Engineer: The target is the addiction module toxin RelE from Rhodospirillales: MQVVATRRYDRQARKLLTAEERARAELEIAAAPEAWPVIPGTGGARKARAGRGGRGKSGGARIIYFAMTARGLLILLYAYAKGKKENLSDAEKKELREIVKAIQAQG

The starting nanobody, numbered sequentially like the target, is: EVQLVESGGGLVQAGESLRLSCAASGSTSGIDLRGWYRQPPGKQREGVAAISSGGTAYYAESVKGRFAISKANAKNTVYLQMNSLRPEDTAVYYCKVFRRFEFYWGQGTQVTVSS

Predicted structure:
């Protein structure tokens, strides 16, 4: 799996996770990219859970990603703290659907 | 659109080093990721290395510890330092860019490693 970290993900993950936590989370997602369920309405984006050591339970992280396993691509789209957001809004889901469609349209 | 020009390829002996460069031009704002693919003779393209906008580097296992990716933002250039080259590193090396959810590729540069 080739990891493609978007600028938005890169910025968010740097603020949220240590370098070690980020590397572990990304490796775990890449090893089992279909382990987390697809977010309904996004055309295939998924939400993974990532640990944040020393931050307590409420300090857990969420990583939004899209995997193209047939092409060996893992695209990391967003990262945010568990307590900050429970569910994506309809507008956010629509944004993700457009992003996923744009990536898939590439041959 | 983004145009990519690779340089630095050539013929070297096993154990030697090469440095590839890739200069980006055109619509270069908002680049998410820069990196390198390679296509060995008779095989499909494979990822080699990539670097995020914030400097996080990713490597294929086969090159980890031997290759190093870096970038010069002011020059819109990404580099691949290839040390301890082996015959199996022989390939056409392509620069890649991911920008606004689109991939762009260069024309490629030949790297040949003789034993």
């Amino acid at each position: 799996m080739q990891v493609v970290a978007t600028r938005r993900y890169d910025r968010q993950a740097r603020k949220l996770l240590t370098a070690e936590e980020r590397a572990r989370a990304e490796l775990e997602i890449a090893a089992a990219p279909e382990a987390w369920p697809v977010i309904p309405g996004t055309g295939g984006a998924r939400k993974a859970r990532a640990g944040r050591g020393g931050r307590g339970k409420s300090g857990g992280a969420r990583i939004i990603y899209f995997a193209m396993t047939a092409r060996g691509l893992l695209i990391l789209l967003y990262a945010y703290a568990k307590g900050k957001k429970e569910n994506l809004s309809d507008a956010e889901k629509k944004e993700l659907r457009e992003i996923v469609k744009a990536i898939q349209a590439q041959g | 659109e983004v145009q990519l020009v690779e340089s630095g390829g050539g013929l070297v002996q096993a154990g030697e080093s090469l440095r590839l460069s890739c200069a980006a031009s055109g619509s270069t704002s908002g680049i998410d990721l820069r990196g390198w693919y390679r296509q060995p003779p008779g095989k499909q393209r494979e990822g080699v290395a990539a670097i995020s906008s914030g400097g996080t580097a990713y490597y294929a296992e086969s090159v980890k510890g031997r290759f190093a990716i870096s970038k010069a933002n002011a020059k819109n250039t990404v580099y691949l330092q290839m040390n301890s080259l082996r015959p199996e590193d022989t390939a056409v090396y392509y620069c890649k860019v991911f920008r606004r959810f689109e991939f762009y590729w260069g024309q490629g540069t030949q790297v040949t490693v003789s034993s």

Analyst: All structures and binding outcomes here are computed predictions, not experimental measurements.

Engineer: What does Thr56Tyr do in the binder's CDR2?

Analyst: Predicted binding is improved, and this becomes the current lead. Both side chains rest against target Arg22, but an aromatic ring probably offers arginine a broader surface. Nearby, binder Ser52 now packs against target Asp10 and binder Ser53 gains a hydrogen bond to it, while binder Phe103 loses its backbone hydrogen bond to target Gln106.

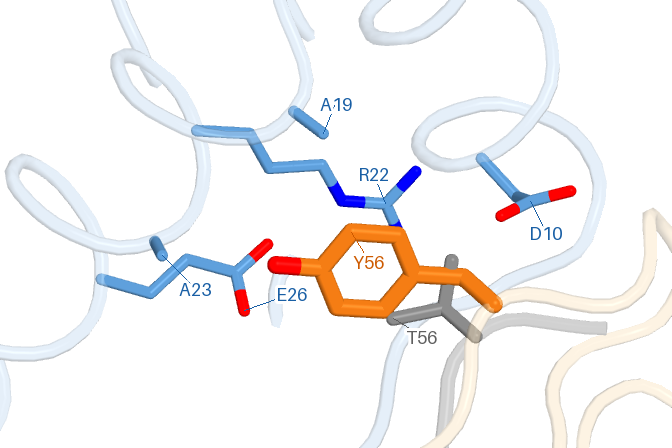
Thr56Tyr, with the old side chain in gray, the new one in orange, and target residues including Asp10, Arg22 and Glu26 in blue. Throughout, dashed lines are the polar contacts of just the one model drawn; the description keeps to bonds found in a majority of the models.

Engineer: How about Ser53Lys + Glu102Tyr, in CDR2 and CDR3?

Analyst: That is a large predicted loss. In the current lead, binder Ser53 touches target Arg7 and hydrogen-bonds to target Asp10, while binder Glu102 lies against target Gln106. The variant cannot be placed reliably, so its contacts are unknown. Lysine beside an arginine might be repelled, but either mutation could be responsible.

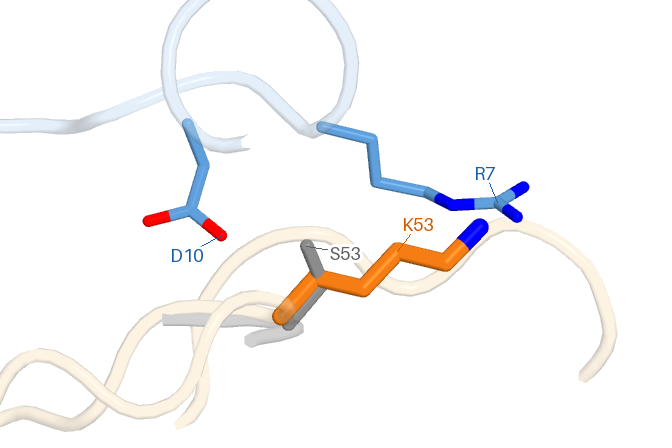
Ser53Lys laid onto the earlier design's pose, beside target Arg7 and Asp10.

Engineer: What happens with Tyr58Trp + Phe98Gly + Phe101Ile?

Analyst: Predicted binding is sharply reduced, with no dependable binding mode. Binder Tyr58, in CDR2, touches target Val3 and hydrogen-bonds to target Arg22 and Glu26. In CDR3, binder Phe98 covers target Val4, and binder Phe101 covers target Ile99 and Ile103. Losing the tyrosine hydroxyl or the hydrophobic cover could each be costly, and this step cannot separate them.

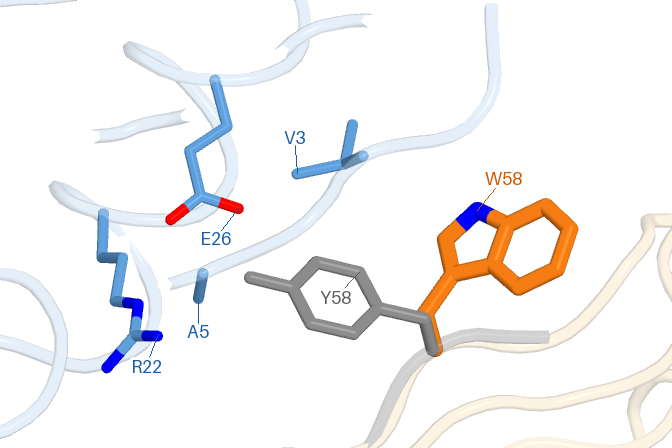
Tyr58Trp overlaid on the earlier pose, with target Val3, Ala5, Arg22 and Glu26.

Engineer: And Ile31Glu + Asp32Glu + Glu102Asn, in CDR1 and CDR3?

Analyst: This is expected to be a much weaker binder, and its position on the target is uncertain. Binder Ile31 only grazes target Arg7, whereas binder Asp32 fits against target Thr6 and Arg7 and hydrogen-bonds to the latter's backbone. A longer glutamate might overshoot that bond, though the added charge at 31 or the change beside target Gln106 could also matter.

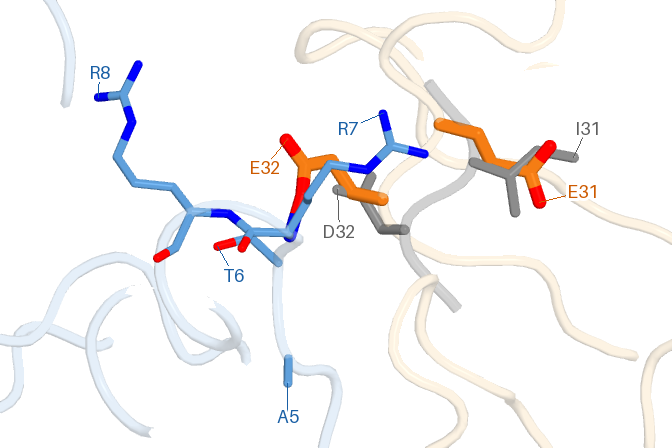
Asp32Glu + Ile31Glu near target Ala5, Thr6, Arg7 and Arg8.

Engineer: What comes of Gly30Asn + Gly54Ser + Glu102Lys, one in each CDR?

Analyst: A predicted gain, so all three join the current lead. Binder Ser54 keeps glycine's backbone hydrogen bond to target Asp10 and adds one from its hydroxyl. Binder residue 30 still just brushes target Arg7, and binder residue 102 still meets target Gln106. Binder Phe103 now packs against that glutamine and recovers its backbone bond to it. No single mutation can take the credit.

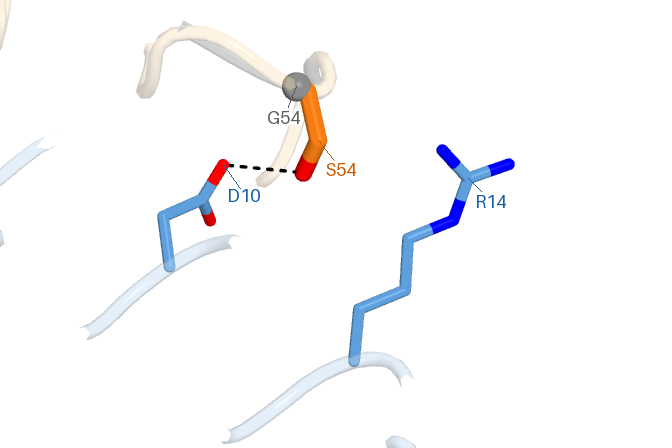
Gly54Ser with target Asp10 and Arg14.

Engineer: Where does Asn30Ser + Ser54Trp take the design?

Analyst: It is predicted to weaken binding greatly, leaving no trustworthy complex. Binder Asn30 has little contact to lose, while tryptophan at 54 removes the hydroxyl that bonds to target Asp10. The large ring may fit poorly, but the cause is unresolved.

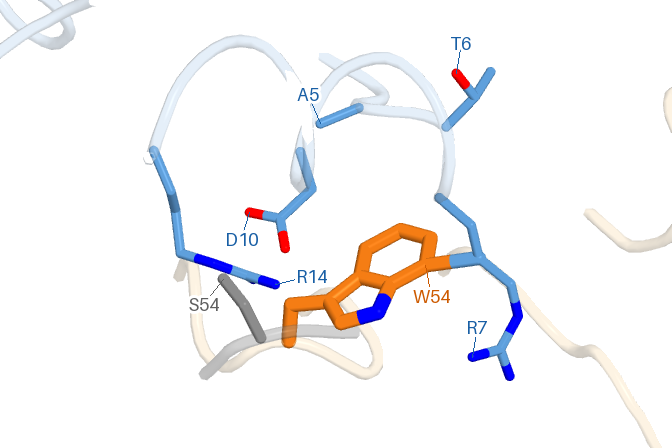
Ser54Trp with target residues including Arg7, Asp10 and Arg14.

Engineer: What about Ser52Thr alone, in CDR2?

Analyst: Predicted binding is essentially unchanged, so serine stays. Both residues touch and hydrogen-bond to target Asp10, which suggests that either small hydroxyl side chain suits this carboxylate.

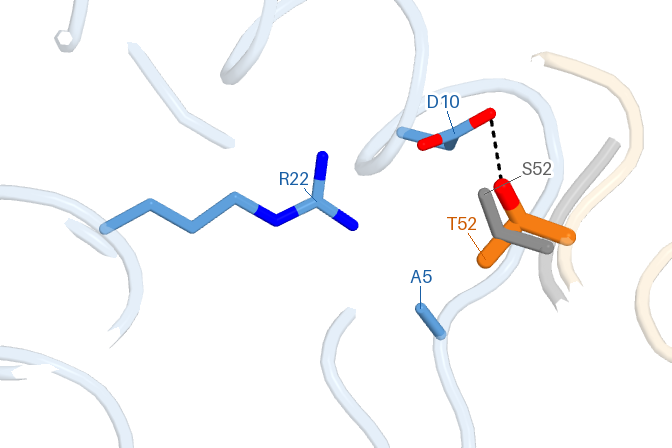
Ser52Thr beside target Ala5, Asp10 and Arg22.

Engineer: And Asn30Gly + Ser52Thr + Tyr56Thr?

Analyst: That combination is expected to hurt badly. Binder residues 30 and 52 keep their contacts, but binder Thr56 only skims target Asp10 and Arg22, where tyrosine leans on the arginine. Binder Ser53 also loses its hydrogen bond to target Asp10. Since Ser52Thr alone is neutral and Thr56Tyr alone is a predicted gain, removing the ring is the likeliest cause.

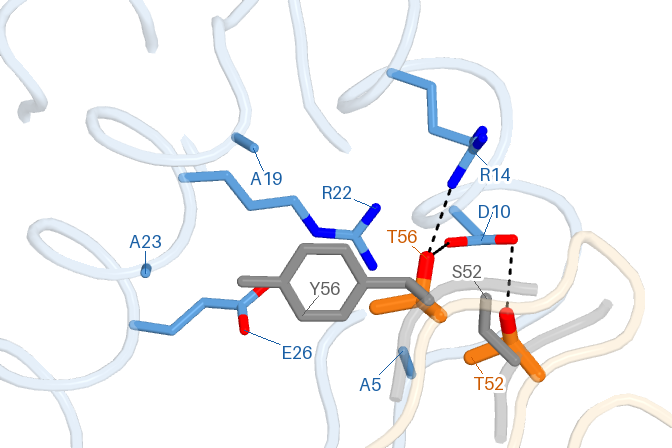
Tyr56Thr + Ser52Thr with target residues including Asp10, Arg22 and Glu26.

Engineer: How does Tyr56Gly fare?

Analyst: It brings a large predicted loss, and the nanobody has no clear placement. Glycine leaves no side chain to lay against target Arg22. As a single mutation, this supports the idea that the tyrosine helps anchor CDR2.

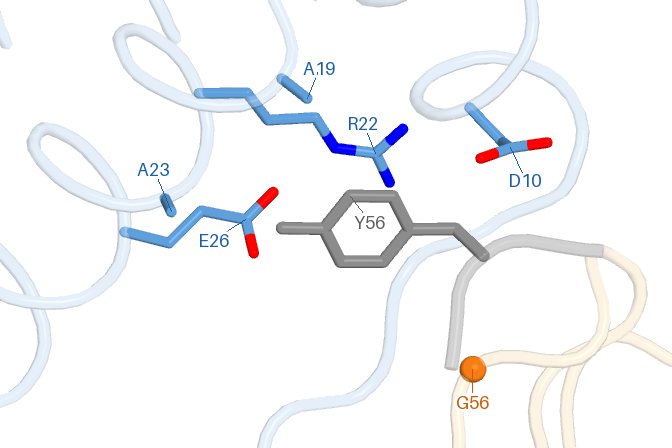
Tyr56Gly with target residues including Ala19, Arg22 and Ala23.

Engineer: What is the result of Asn30Trp + Asp32Trp + Ser54Lys?

Analyst: Predicted binding is heavily reduced, and the new contacts cannot be read reliably. Two bulky rings enter CDR1 near target Arg7, and the side chains that bond to its backbone and to target Asp10 both disappear. Losing binder Asp32 is a plausible cause, though it is not isolated.

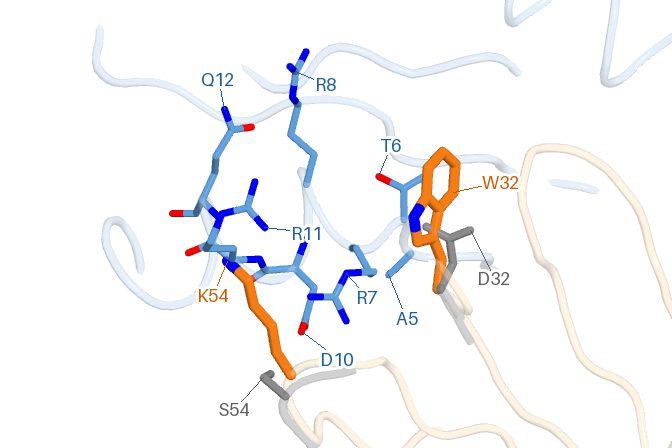
Asp32Trp + Ser54Lys superimposed on the earlier pose, with target residues including Thr6, Arg7 and Asp10.

Engineer: What does Tyr58Ile do?

Analyst: It is expected to make a far weaker binder, with no settled orientation. Binder Tyr58 sits against target Val3 and Glu26 and hydrogen-bonds to target Arg22 and Glu26. Isoleucine is shorter and cannot form those bonds, so hydrophobicity alone appears insufficient here.

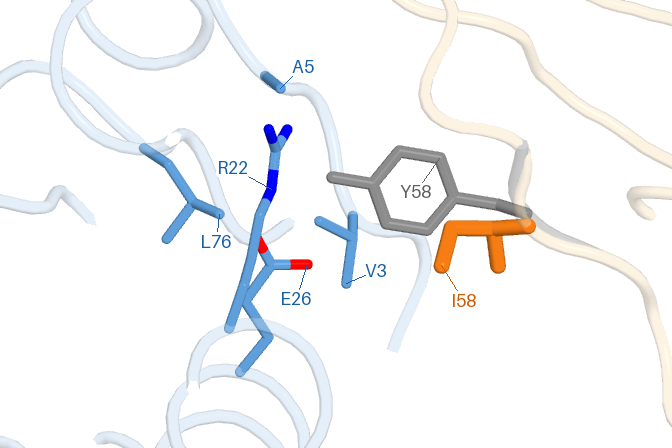
Tyr58Ile laid onto the earlier pose, with target residues including Val3, Arg22 and Glu26.

Engineer: How about Leu33Gln + Phe101Tyr, in CDR1 and CDR3?

Analyst: The pair is predicted to strengthen binding, and both enter the current lead. Binder Gln33 keeps leucine's contact with target Val4 and adds hydrogen bonds to the backbone of target Val3 and Ala5. An amide both donates and accepts, which suits a strand's exposed backbone. Binder Tyr101 still covers target Ile99 and Ile103, and its backbone now bonds to target Gln106. The gain comes despite binder Tyr37 losing a hydrogen bond to target Gln2 and binder Phe103 losing its packing against target Gln106.

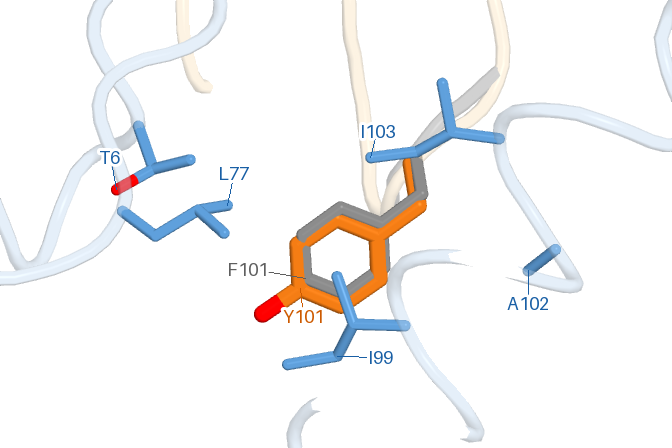
Phe101Tyr with target Thr6, Leu77, Ile99, Ala102 and Ile103.

Engineer: What if Ser54Gly restores the original residue?

Analyst: Predicted binding is about the same, and the current lead keeps serine. The backbone bond to target Asp10 survives, while the hydroxyl bond goes, as does binder Tyr101's bond to target Gln106. Neither lost bond seems essential in this design.

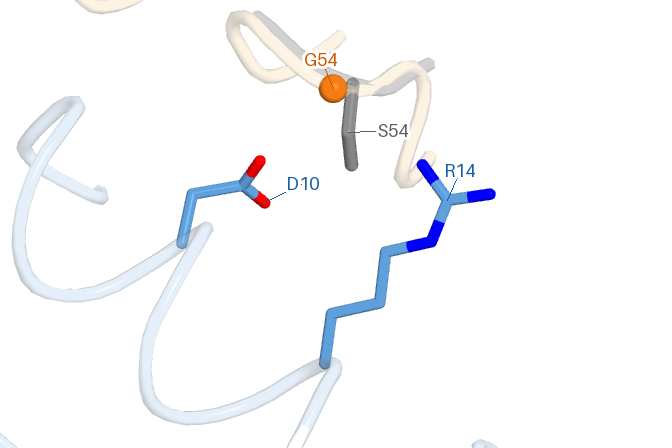
Ser54Gly beside target Asp10 and Arg14.

Engineer: And Ser54Lys + Tyr101Trp?

Analyst: There is no clear predicted gain or loss, so neither is kept. Binder Lys54 retains the backbone bond and trades the hydroxyl bond for packing against target Asp10 and Arg14, close to the arginine's like charge. Binder Trp101 extends its contacts to target Thr6, Leu77 and Ala102, but binder residues 101 and 103 lose their backbone bonds to target Gln106. These effects may cancel, or each may be small.

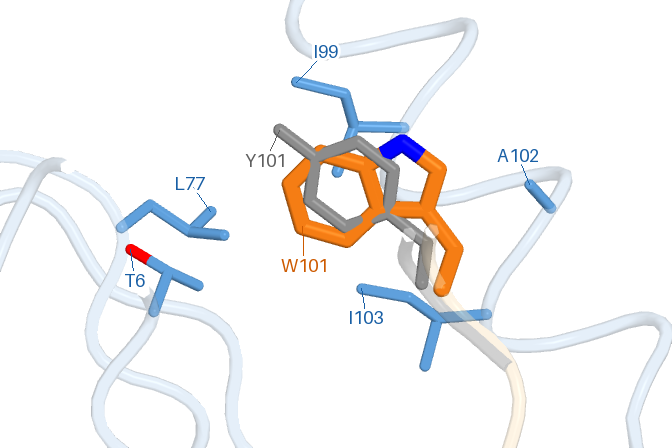
Tyr101Trp among target Thr6, Leu77, Ile99, Ala102 and Ile103.

Engineer: What follows from Ser54Tyr?

Analyst: Predicted binding is effectively unchanged, and serine remains. Tyrosine keeps the backbone bond and lies along target Asp10, Arg11 and Arg14, but the side-chain bond is gone and binder Asp32 no longer packs against target Arg7. A ring can fit here, so bulk alone is a doubtful explanation for the loss with Asn30Ser + Ser54Trp.

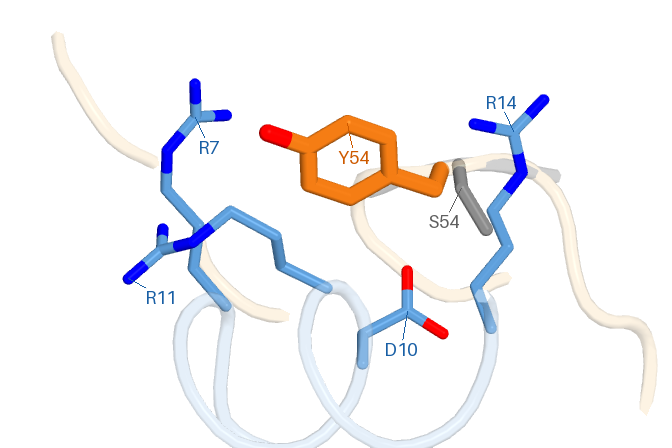
Ser54Tyr with target Arg7, Asp10, Arg11 and Arg14.

Engineer: How does Ala57Thr, in CDR2, turn out?

Analyst: It is expected neither to help nor to hurt, and is not carried forward. Neither residue makes lasting contact with the target, despite sitting between two important binder tyrosines.

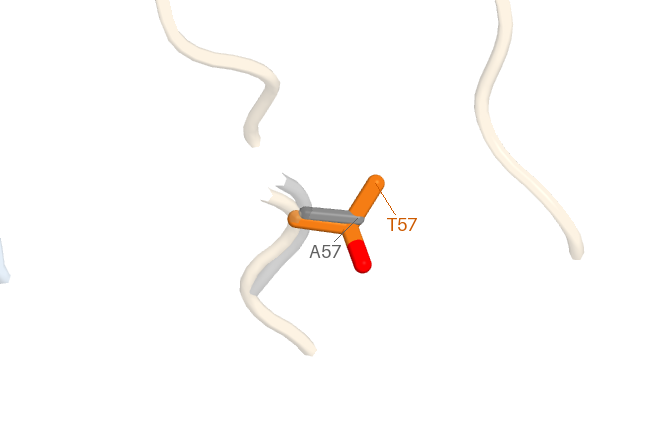
Ala57Thr, with no target residue close enough to be drawn.

Engineer: What about Tyr101Leu?

Analyst: Predicted binding holds roughly level, so tyrosine stays. Leucine keeps the contacts with target Ile99 and Ile103 and the backbone bond to target Gln106. It also reaches target Ala102, while binder Phe98 loses touch with target Ile75. This helix face seems to want hydrophobic cover without requiring a ring.

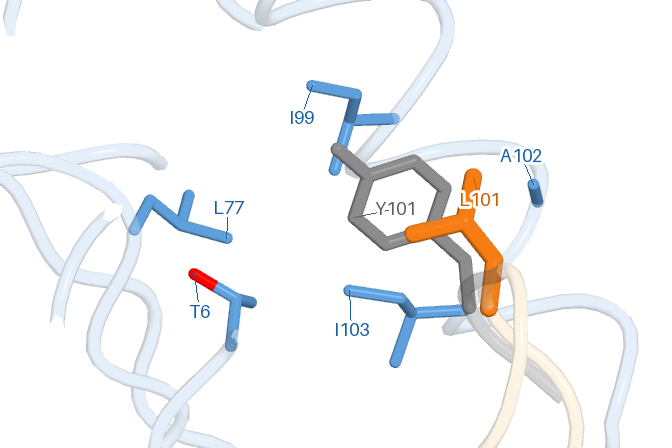
Tyr101Leu with target residues including Ile99, Ala102 and Ile103.

Engineer: And Ser54His?

Analyst: That leaves predicted binding much as it is, and the current lead stands. Like serine, histidine bonds to target Asp10 through both backbone and side chain. It also rests against target Asp10, Arg11 and Arg14, with no evident benefit from the extra contact.

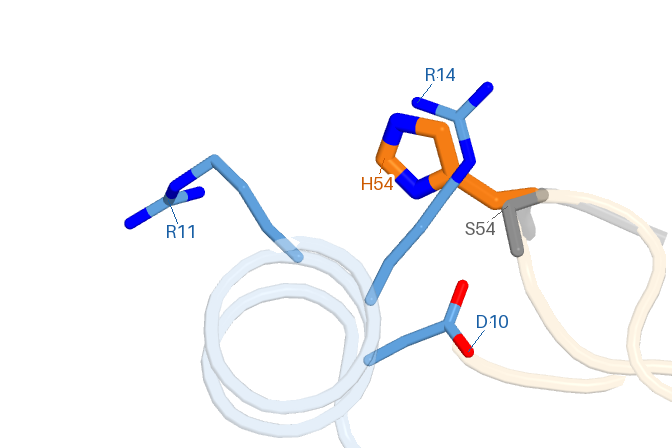
Ser54His beside target Asp10, Arg11 and Arg14.

Engineer: Which design is best overall?

Analyst: The one carrying Gly30Asn + Leu33Gln + Gly54Ser + Thr56Tyr + Phe101Tyr + Glu102Lys. Its interface is modelled with confidence, and it is expected to be a much stronger binder than the start. Its sequence is: EVQLVESGGGLVQAGESLRLSCAASGSTSNIDQRGWYRQPPGKQREGVAAISSSGYAYYAESVKGRFAISKANAKNTVYLQMNSLRPEDTAVYYCKVFRRYKFYWGQGTQVTVSS

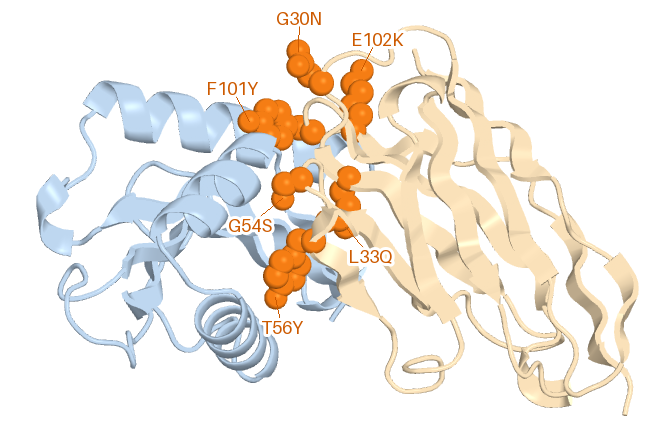
The whole final complex, with the target in pale blue, the binder in pale orange and the side chains that differ from the start as orange spheres.

Engineer: What does this target want from a binder?

Analyst: The predictions most clearly favor tyrosines at binder positions 56 and 58, one lying against target Arg22 and the other hydrogen-bonding to target Arg22 and Glu26. Small hydroxyl side chains at binder positions 52 and 53 suit target Asp10. Binder position 54 accepts varied residues, probably because its backbone supplies a bond to that aspartate.

Along the target's first strand and the residues just beyond, the favored design bonds to backbone through binder Gln33 and Asp32, while binder Phe98 and Phe103 cover target Val4, Leu73 and Ile75. Their individual worth is less certain, as no step changes any of them alone. Binder position 101 appears to need a sizeable hydrophobic side chain against target Ile99 and Ile103, with leucine serving about as well as tyrosine.

The predictions argue against shrinking binder Tyr56 or replacing binder Tyr58 with isoleucine. More tentatively, since the evidence comes from combined mutations, they disfavor replacing binder Asp32, stripping the ring from binder Phe98, or putting lysine at binder position 53 or tryptophan at 54.